The binder covered a largely hydrophobic patch on the type IV pilus assembly protein PilZ from Methylococcales, formed by strands and neighbouring loops and bordered by acidic side chains. All structures and outcomes here are predictions, with no measured affinity behind them.

Target sequence: MNNIEEKRNAMRMNVRCEIYCKLLGTEELHKALCITLSGSGISFISEQAFEIDTVVEVSILSETVSTPIARFLIIIARCHAIENGNFDIGARIQLPDQTD

Starting binder, an 82-residue minibinder: MLEMNKKAFEEFLKHFKGGTDDDYRTLLMMIFAAHVASKKEKDPKKKKELKELVLKPAKAFKLVQRNMEEERKRRKKKEKNQ

In silico complex, binder last:
């Protein structure tokens, strides 16, 4: 495998947009700031800690409709405390056909 | 940026297969890109157009999610019957 092709195929978008996180099986939505997104992973800043290997549902909400623009699952891969008690969180995106 | 987002979705449709991992990843990236663009846009008319442009990729994303979930369920049911 070529390192340049690997990096190109795993391209990350630098975003700064609000997302909502919900631990699967709970009702509480937690606001977070998404920092990066790629086809396989996401990073975000949250006031809540999440345990590694936990499944979390991410939502992007619309101003115009009551349903989310996107809703998808992630698996927490890293969680590190940063300044002001927030957490820098990285996760992989779980594909729907892999939720066995 | 409106024309870039429209062009990206039209190009995606040329290769759309309705349920692959690549479809899922591509649509999610398009949704985030269009959503972020709408937040940055200062012209109210263009901002509204960008918000509306999210809807087609978002609908396709939900369809791909459903198709992939249905494929998982079929695989799991097959395993139980064996």
């Amino acid at each position: 495998m070529n390192n340049i092709e690997e990096k190109r195929n795993a391209m990350r978008m630098n975003v700064r947009c609000e997302i909502y996180c919900k631990l699967l099986g709970t009702e509480e939505l937690h606001k977070a700031l998404c920092i990066t997104l790629s086809g396989s992973g996401i990073s975000f800043i949250s006031e809540q800690a999440f345990e590694i290997d936990t499944v979390v549902e991410v939502s992007i909400l619309s101003e115009t409709v009551s349903t989310p623009i996107a809703r998808f699952l992630i698996i927490i891969a890293r969680c590190h405390a940063i300044e002001n008690g927030n957490f820098d969180i990285g996760a992989r995106i779980q594909l729907p056909d892999q939720t066995d | 940026m409106l024309e870039m987002n429209k062009k990206a979705f039209e190009e995606f449709l040329k290769h759309f297969k309705g349920g692959t991992d690549d479809d899922y990843r591509t649509l999610l990236m398009m949704i985030f890109a269009a959503h972020v663009a709408s937040k940055k846009e200062k012209d109210p008319k263009k901002k509204k157009e960008l918000k509306e442009l999210v809807l087609k990729p978002a609908k396709a994303f939900k369809l791909v999610q459903r198709n992939m979930e249905e494929e998982r369920k079929r695989r799991k049911k097959k395993e139980k019957n064996q």

Binder helix 2 laid Leu28, Met29 and Phe32 on the patch, with Phe32 among target Cys17, Ile19, Cys34, Leu37, Ile60 and Phe72. Helix 3 ran past target Ile69 and Ala70 toward the tail around Asp97. Each candidate carried mutations in the binder and was compared with the incumbent, the best design up to that point.

## Candidate 1: Lys62His + Arg72His

Lys62His + Arg72His performed about as well as the starting design in silico. In helix 3, Lys62 had only grazed the target, and His62 made no lasting contact. His72 gave up arginine's hydrogen bond to target Thr99 for one to the Asp97 backbone, while binder Arg75 lost its own bond there. Contacts along the tail seemed exchangeable, and neither mutation was kept.

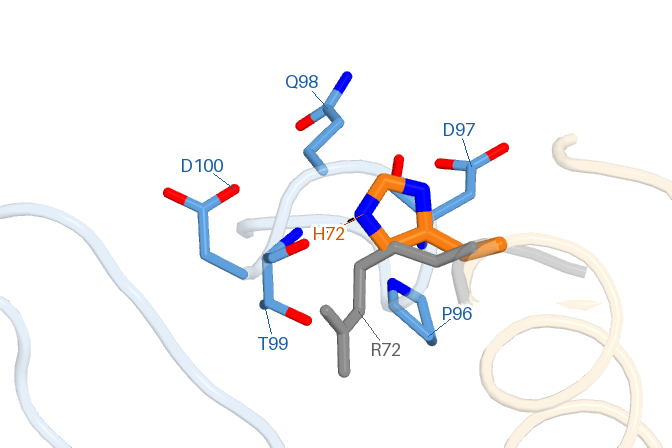
Arg72His beside target Pro96 to Asp100, with the old side chain gray, the new one orange and target residues blue. Throughout, dashed lines are the polar contacts of just the one model drawn; the text follows the consensus of the predictions, so the two can differ.

## Candidate 2: Lys39Phe + Arg75Val

With Lys39Phe + Arg75Val, the predicted standing hardly moved. Helix 2 lost a salt bridge to target Glu63, helix 3 lost a hydrogen bond to the Asp97 backbone, and neither replacement found a partner. These polar links may have been dispensable, especially as binder Lys51 also paired with Glu63. The incumbent stayed.

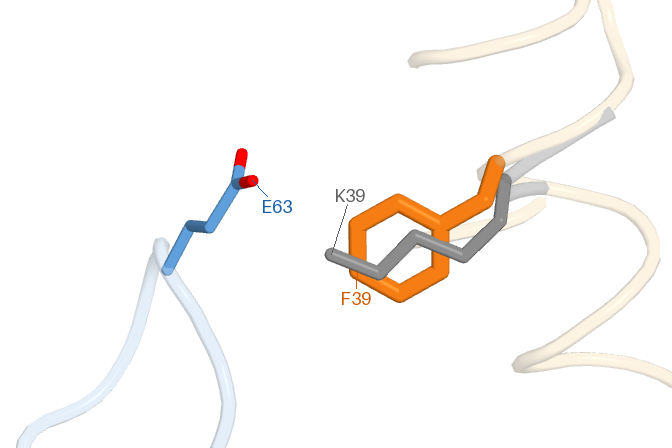
Lys39Phe near target Glu63.

## Candidate 3: Phe61Tyr

Phe61Tyr underperformed badly in silico. Phe61, in helix 3, had rested on target Ala70, whereas the tyrosine variant could not be placed reliably on the target. The added hydroxyl probably lacked room or a hydrogen-bonding partner.

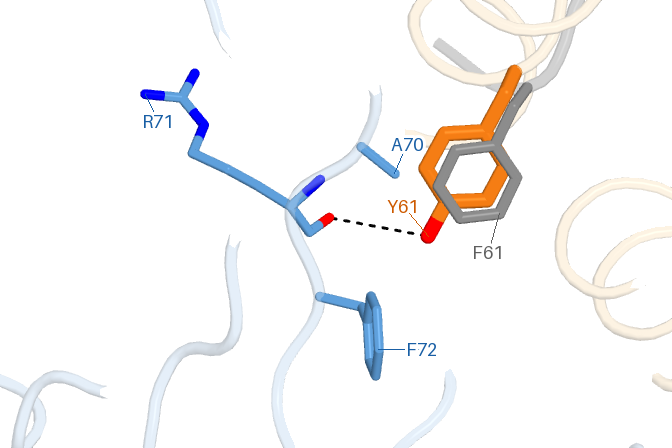
Phe61Tyr with target Ala70, Arg71 and Phe72.

## Candidate 4: Ala60Leu

Ala60Leu outperformed the starting design in silico and became the incumbent. Neither side chain at this helix 3 position held a contact with the target, although binder Leu28 newly reached target Ile93. Leucine may have improved packing within the binder, but the contacts did not establish a cause.

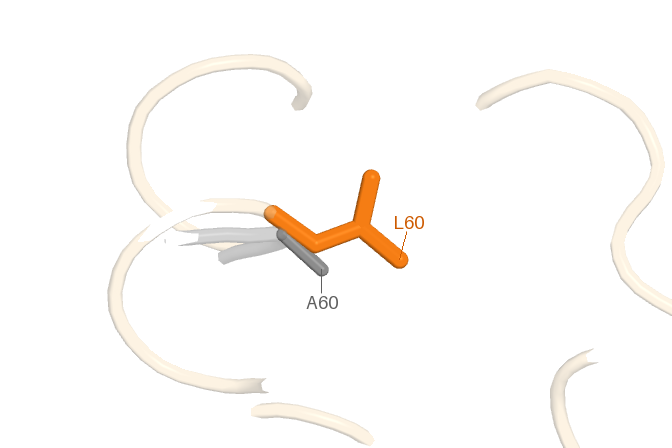
Ala60Leu, with no target residue near enough to draw.

## Candidate 5: Lys76Pro

Lys76Pro left the computed outcome essentially unchanged and was not adopted. Lys76 had merely brushed target Thr99, and proline made no regular contact. Proline usually disrupts helices, but this far along helix 3 it presumably disturbed little that mattered.

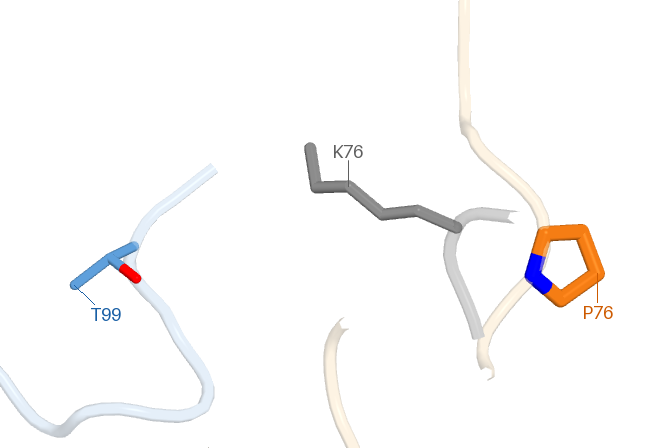
Lys76Pro near target Thr99.

## Candidate 6: Leu28Phe + Val36Ile

In silico, Leu28Phe + Val36Ile underperformed the incumbent by a wide margin. Leu28 had fitted against target Phe72 and Ile93, and Val36, also in helix 2, against target Val15 and Cys17. With both enlarged, no dependable binding arrangement emerged. Crowding at either site could have been responsible.

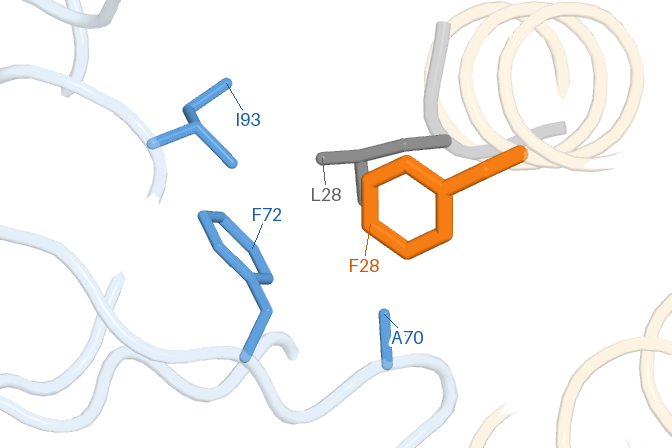
Leu28Phe overlaid on the incumbent's pose, with target Ala70, Phe72 and Ile93.

## Candidate 7: Val54His + Met68Lys

Val54His + Met68Lys, both in helix 3, underperformed severely in silico. His54 still touched target Ile69, as valine had. Lys68 kept methionine's contact with target Pro96 and formed a salt bridge with Asp97, but lost Leu95, and the binder shifted position. The new charge pair apparently could not offset making two hydrophobic positions polar, though their separate costs were unknown.

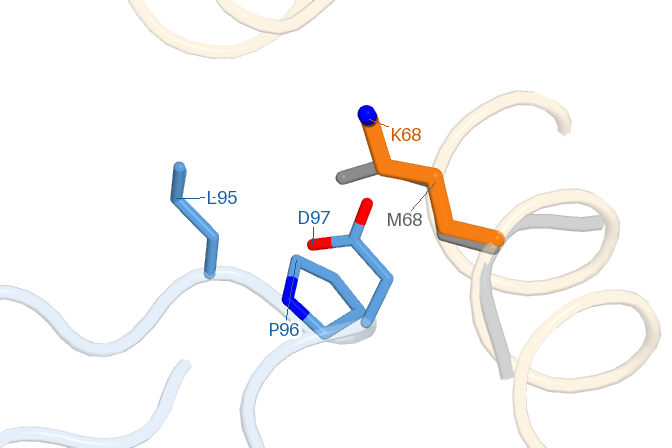
Met68Lys with target Leu95, Pro96 and Asp97.

## Candidate 8: Ile31Phe + Leu55Phe

A large drop in silico followed Ile31Phe + Leu55Phe. Ile31 in helix 2 had touched target Ala70, and Leu55 in helix 3 had touched target Val65. The variant's placement was uncertain, suggesting that at least one site could not accommodate a rigid aromatic ring.

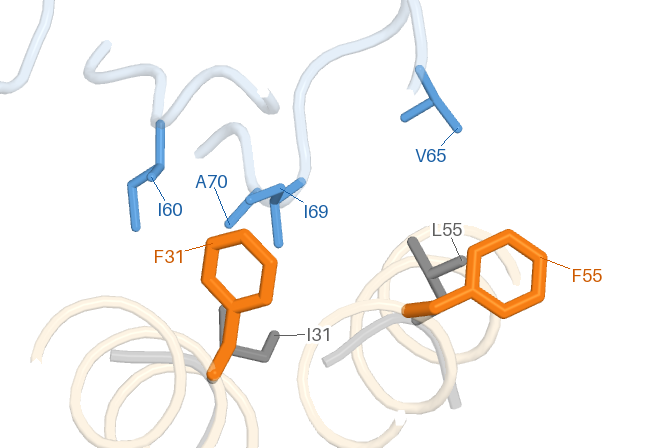
Ile31Phe and Leu55Phe overlaid on the incumbent's pose, with target Ile60, Val65, Ile69 and Ala70.

## Candidate 9: Leu28Thr + Lys76Leu

Leu28Thr + Lys76Leu heavily underperformed the incumbent in silico. Thr28 kept target Phe72 but exchanged Ile93 for Leu37, and binder His35 lost target Cys17 and Ile69. Leu76 made no persistent contact. Since position 76 had tolerated proline, the likelier cause was a small, polar threonine underfilling a hydrophobic site.

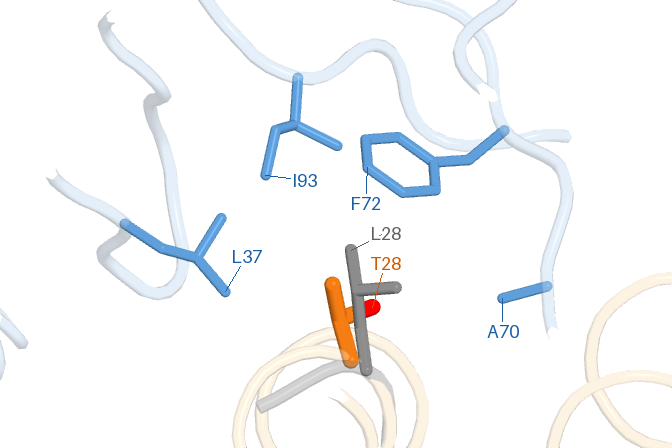
Leu28Thr with target Leu37, Ala70, Phe72 and Ile93.

## Candidate 10: Leu28Met

Leu28Met underperformed in silico, plainly but less drastically than the earlier candidates altered here. Methionine retained target Phe72 and Ile93 and added Leu37, so the contacts alone did not explain the decline. Its flexible, unbranched chain may have fitted less snugly than leucine.

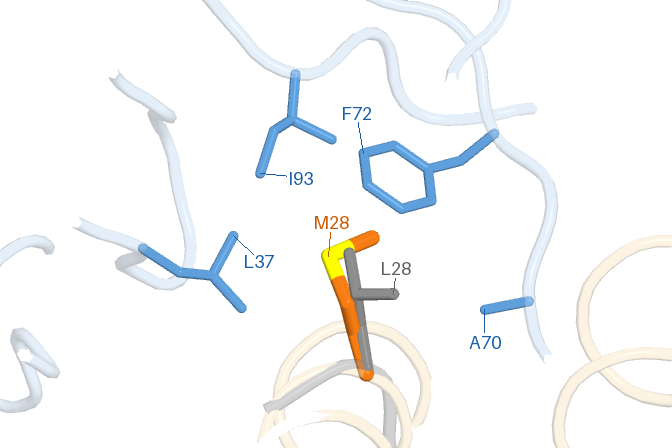
Leu28Met with target Leu37, Ala70, Phe72 and Ile93.

## Candidate 11: Leu28Tyr

Leu28Tyr underperformed sharply in silico. Where leucine had nestled against target Phe72 and Ile93, tyrosine left the binder without a credible placement. Together with the other substitutions, this suggested a site selective for both size and shape.

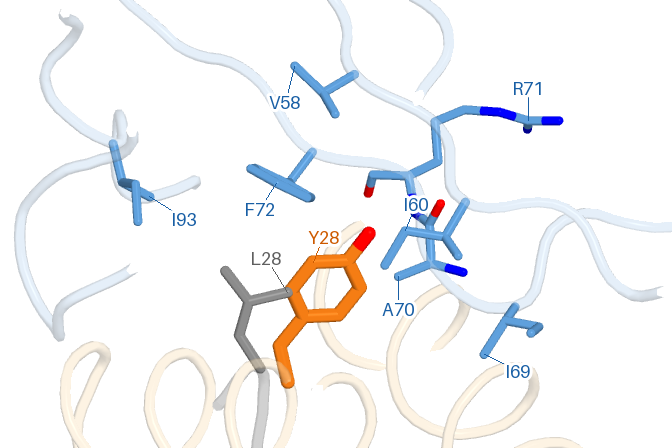
Leu28Tyr overlaid on the incumbent's pose, with target residues including Ala70, Phe72 and Ile93.

## Candidate 12: Tyr24Ala + Phe32Tyr

The pair Tyr24Ala + Phe32Tyr fell far below the incumbent in silico, and its position on the target was poorly defined. Alanine removed the helix 2 ring that had covered target Leu95 and Pro96, while tyrosine added a hydroxyl to the ring at the heart of the hydrophobic patch. Either could have been costly.

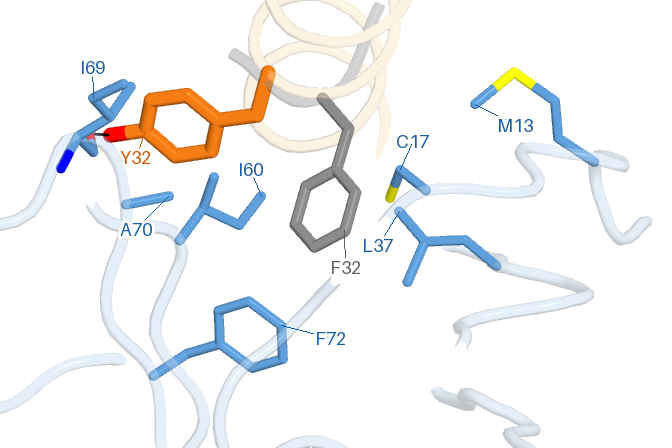
Phe32Tyr with target residues including Cys17, Leu37, Ile60 and Phe72.

## Candidate 13: Leu28Phe + Phe61Tyr

Combined, Leu28Phe + Phe61Tyr greatly underperformed in silico. Both enlarged side chains that had faced the target, at Phe72 and Ile93 and at Ala70 respectively, and no trustworthy complex resulted. Phe61Tyr had done similar damage alone, so little could be concluded about Leu28Phe.

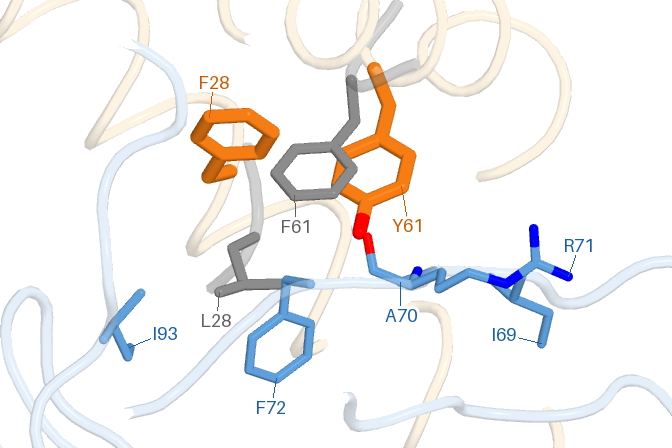
Leu28Phe and Phe61Tyr overlaid on the incumbent's pose, with target Ile69 to Phe72 and Ile93.

## Candidate 14: Ala58Ser

Ala58Ser underperformed by a large margin in silico. The helix 3 serine kept alanine's contact with target Ile69 and added a hydrogen bond to its backbone. Farther along, binder Met68 lost target Leu95, and Arg75 lost its bond to Asp97. The new bond may not have repaid the cost of removing water from a hydroxyl in a close, nonpolar contact.

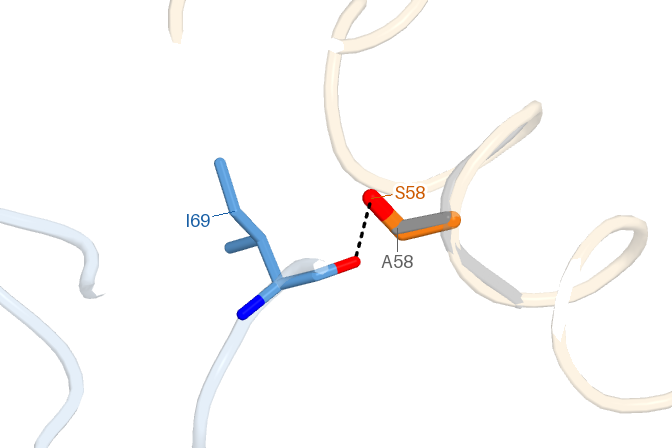
Ala58Ser against target Ile69.

## Candidate 15: Met29Asn + Phe32Tyr

For Met29Asn + Phe32Tyr, the result in silico was far poorer than the incumbent's, with no convincing binding arrangement. Met29 had lain on target Met13, Leu37 and Ser38, next to the site filled by Phe32. Both mutations brought polar groups to the hydrophobic face of helix 2, a plausible but shared cause.

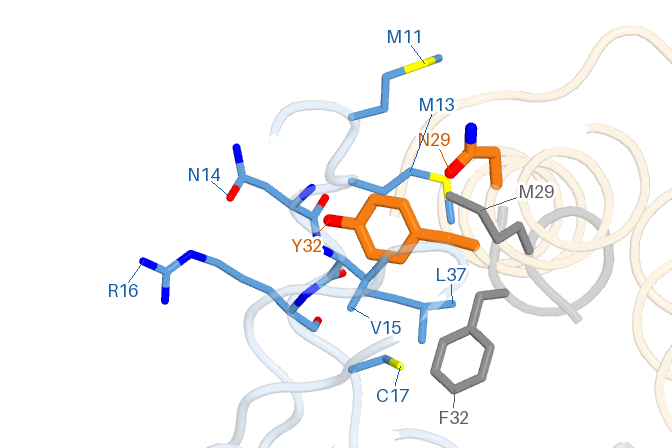
Phe32Tyr and Met29Asn overlaid on the incumbent's pose, with target residues including Met13, Cys17 and Leu37.

## Candidate 16: Asp21Lys + Phe32Tyr

Asp21Lys + Phe32Tyr underperformed steeply in silico and gave no reliable placement. Asp21, in helix 2, had touched target Leu95 and sat near the like-charged Asp97, so lysine should have suited the local charge. Suspicion therefore fell on Phe32Tyr, common to three such declines although never tested alone.

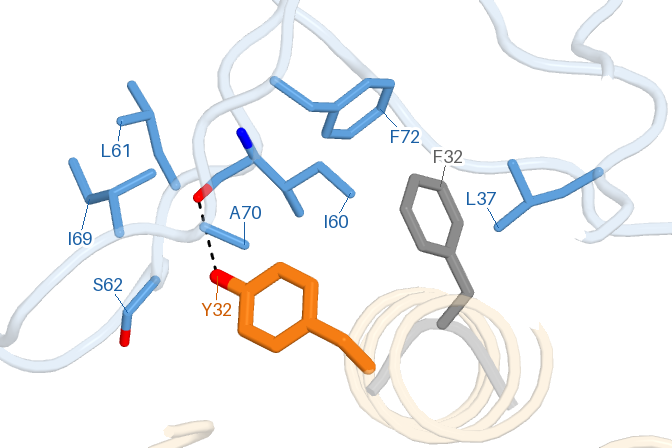
Phe32Tyr with target residues including Leu37, Ile60 and Phe72.

## Candidate 17: Glu10Lys + Asp21Arg

Glu10Lys + Asp21Arg outperformed the incumbent in silico and replaced it. Arg21 kept the contact with target Leu95 and turned a likely repulsion from Asp97 into a salt bridge. Binder Leu28 lost target Ile93 and Met68 lost Leu95, so neither contact appeared essential. Position 10, in helix 1, stayed clear of the target. Arg21 was the likelier contributor, but the mutations were not separated.

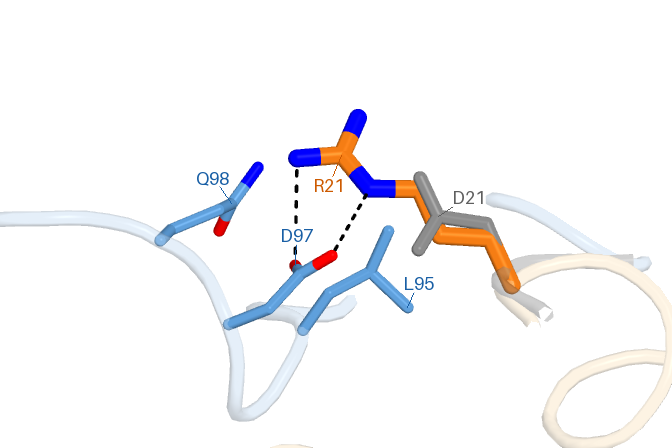
Asp21Arg with target Leu95, Asp97 and Gln98.

## What the predictions favored

The best design carried Glu10Lys + Asp21Arg + Ala60Leu. It far outperformed the start in silico, and its interface was predicted with confidence.

Final sequence: MLEMNKKAFKEFLKHFKGGTRDDYRTLLMMIFAAHVASKKEKDPKKKKELKELVLKPAKLFKLVQRNMEEERKRRKKKEKNQ

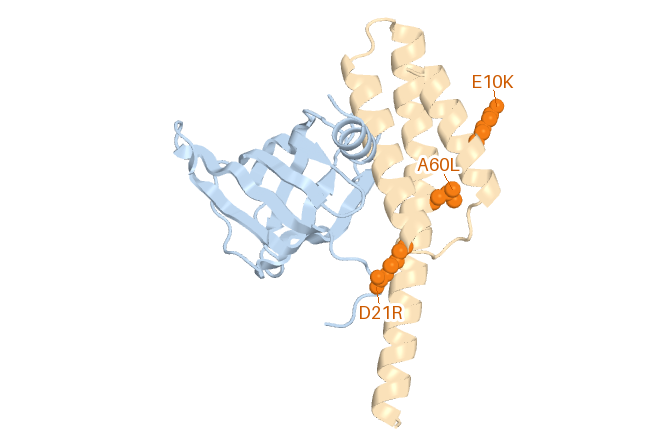
The final complex, with the target pale blue, the binder pale orange and the changed side chains as orange spheres.

The predictions favored a closely fitted hydrophobic core. Single mutations supported binder Leu28 against target Phe72, Phe61 against Ala70, and a small, nonpolar Ala58 against Ile69. Paired mutations pointed less directly to keeping Phe32 in the central patch, Tyr24 over target Leu95 and Pro96, and nonpolar binder residues of the original size at 29, 31, 36, 54, 55 and 68.

At the rim, the favored design placed arginine at binder position 21 opposite target Asp97, and away from the interface it had leucine at 60. Binder positions 39, 62, 72, 75 and 76 tolerated the changes tried. The predictions argued against extra aromatic bulk or hydroxyls in the core, and against trading hydrophobic fit for a new hydrogen bond or salt bridge.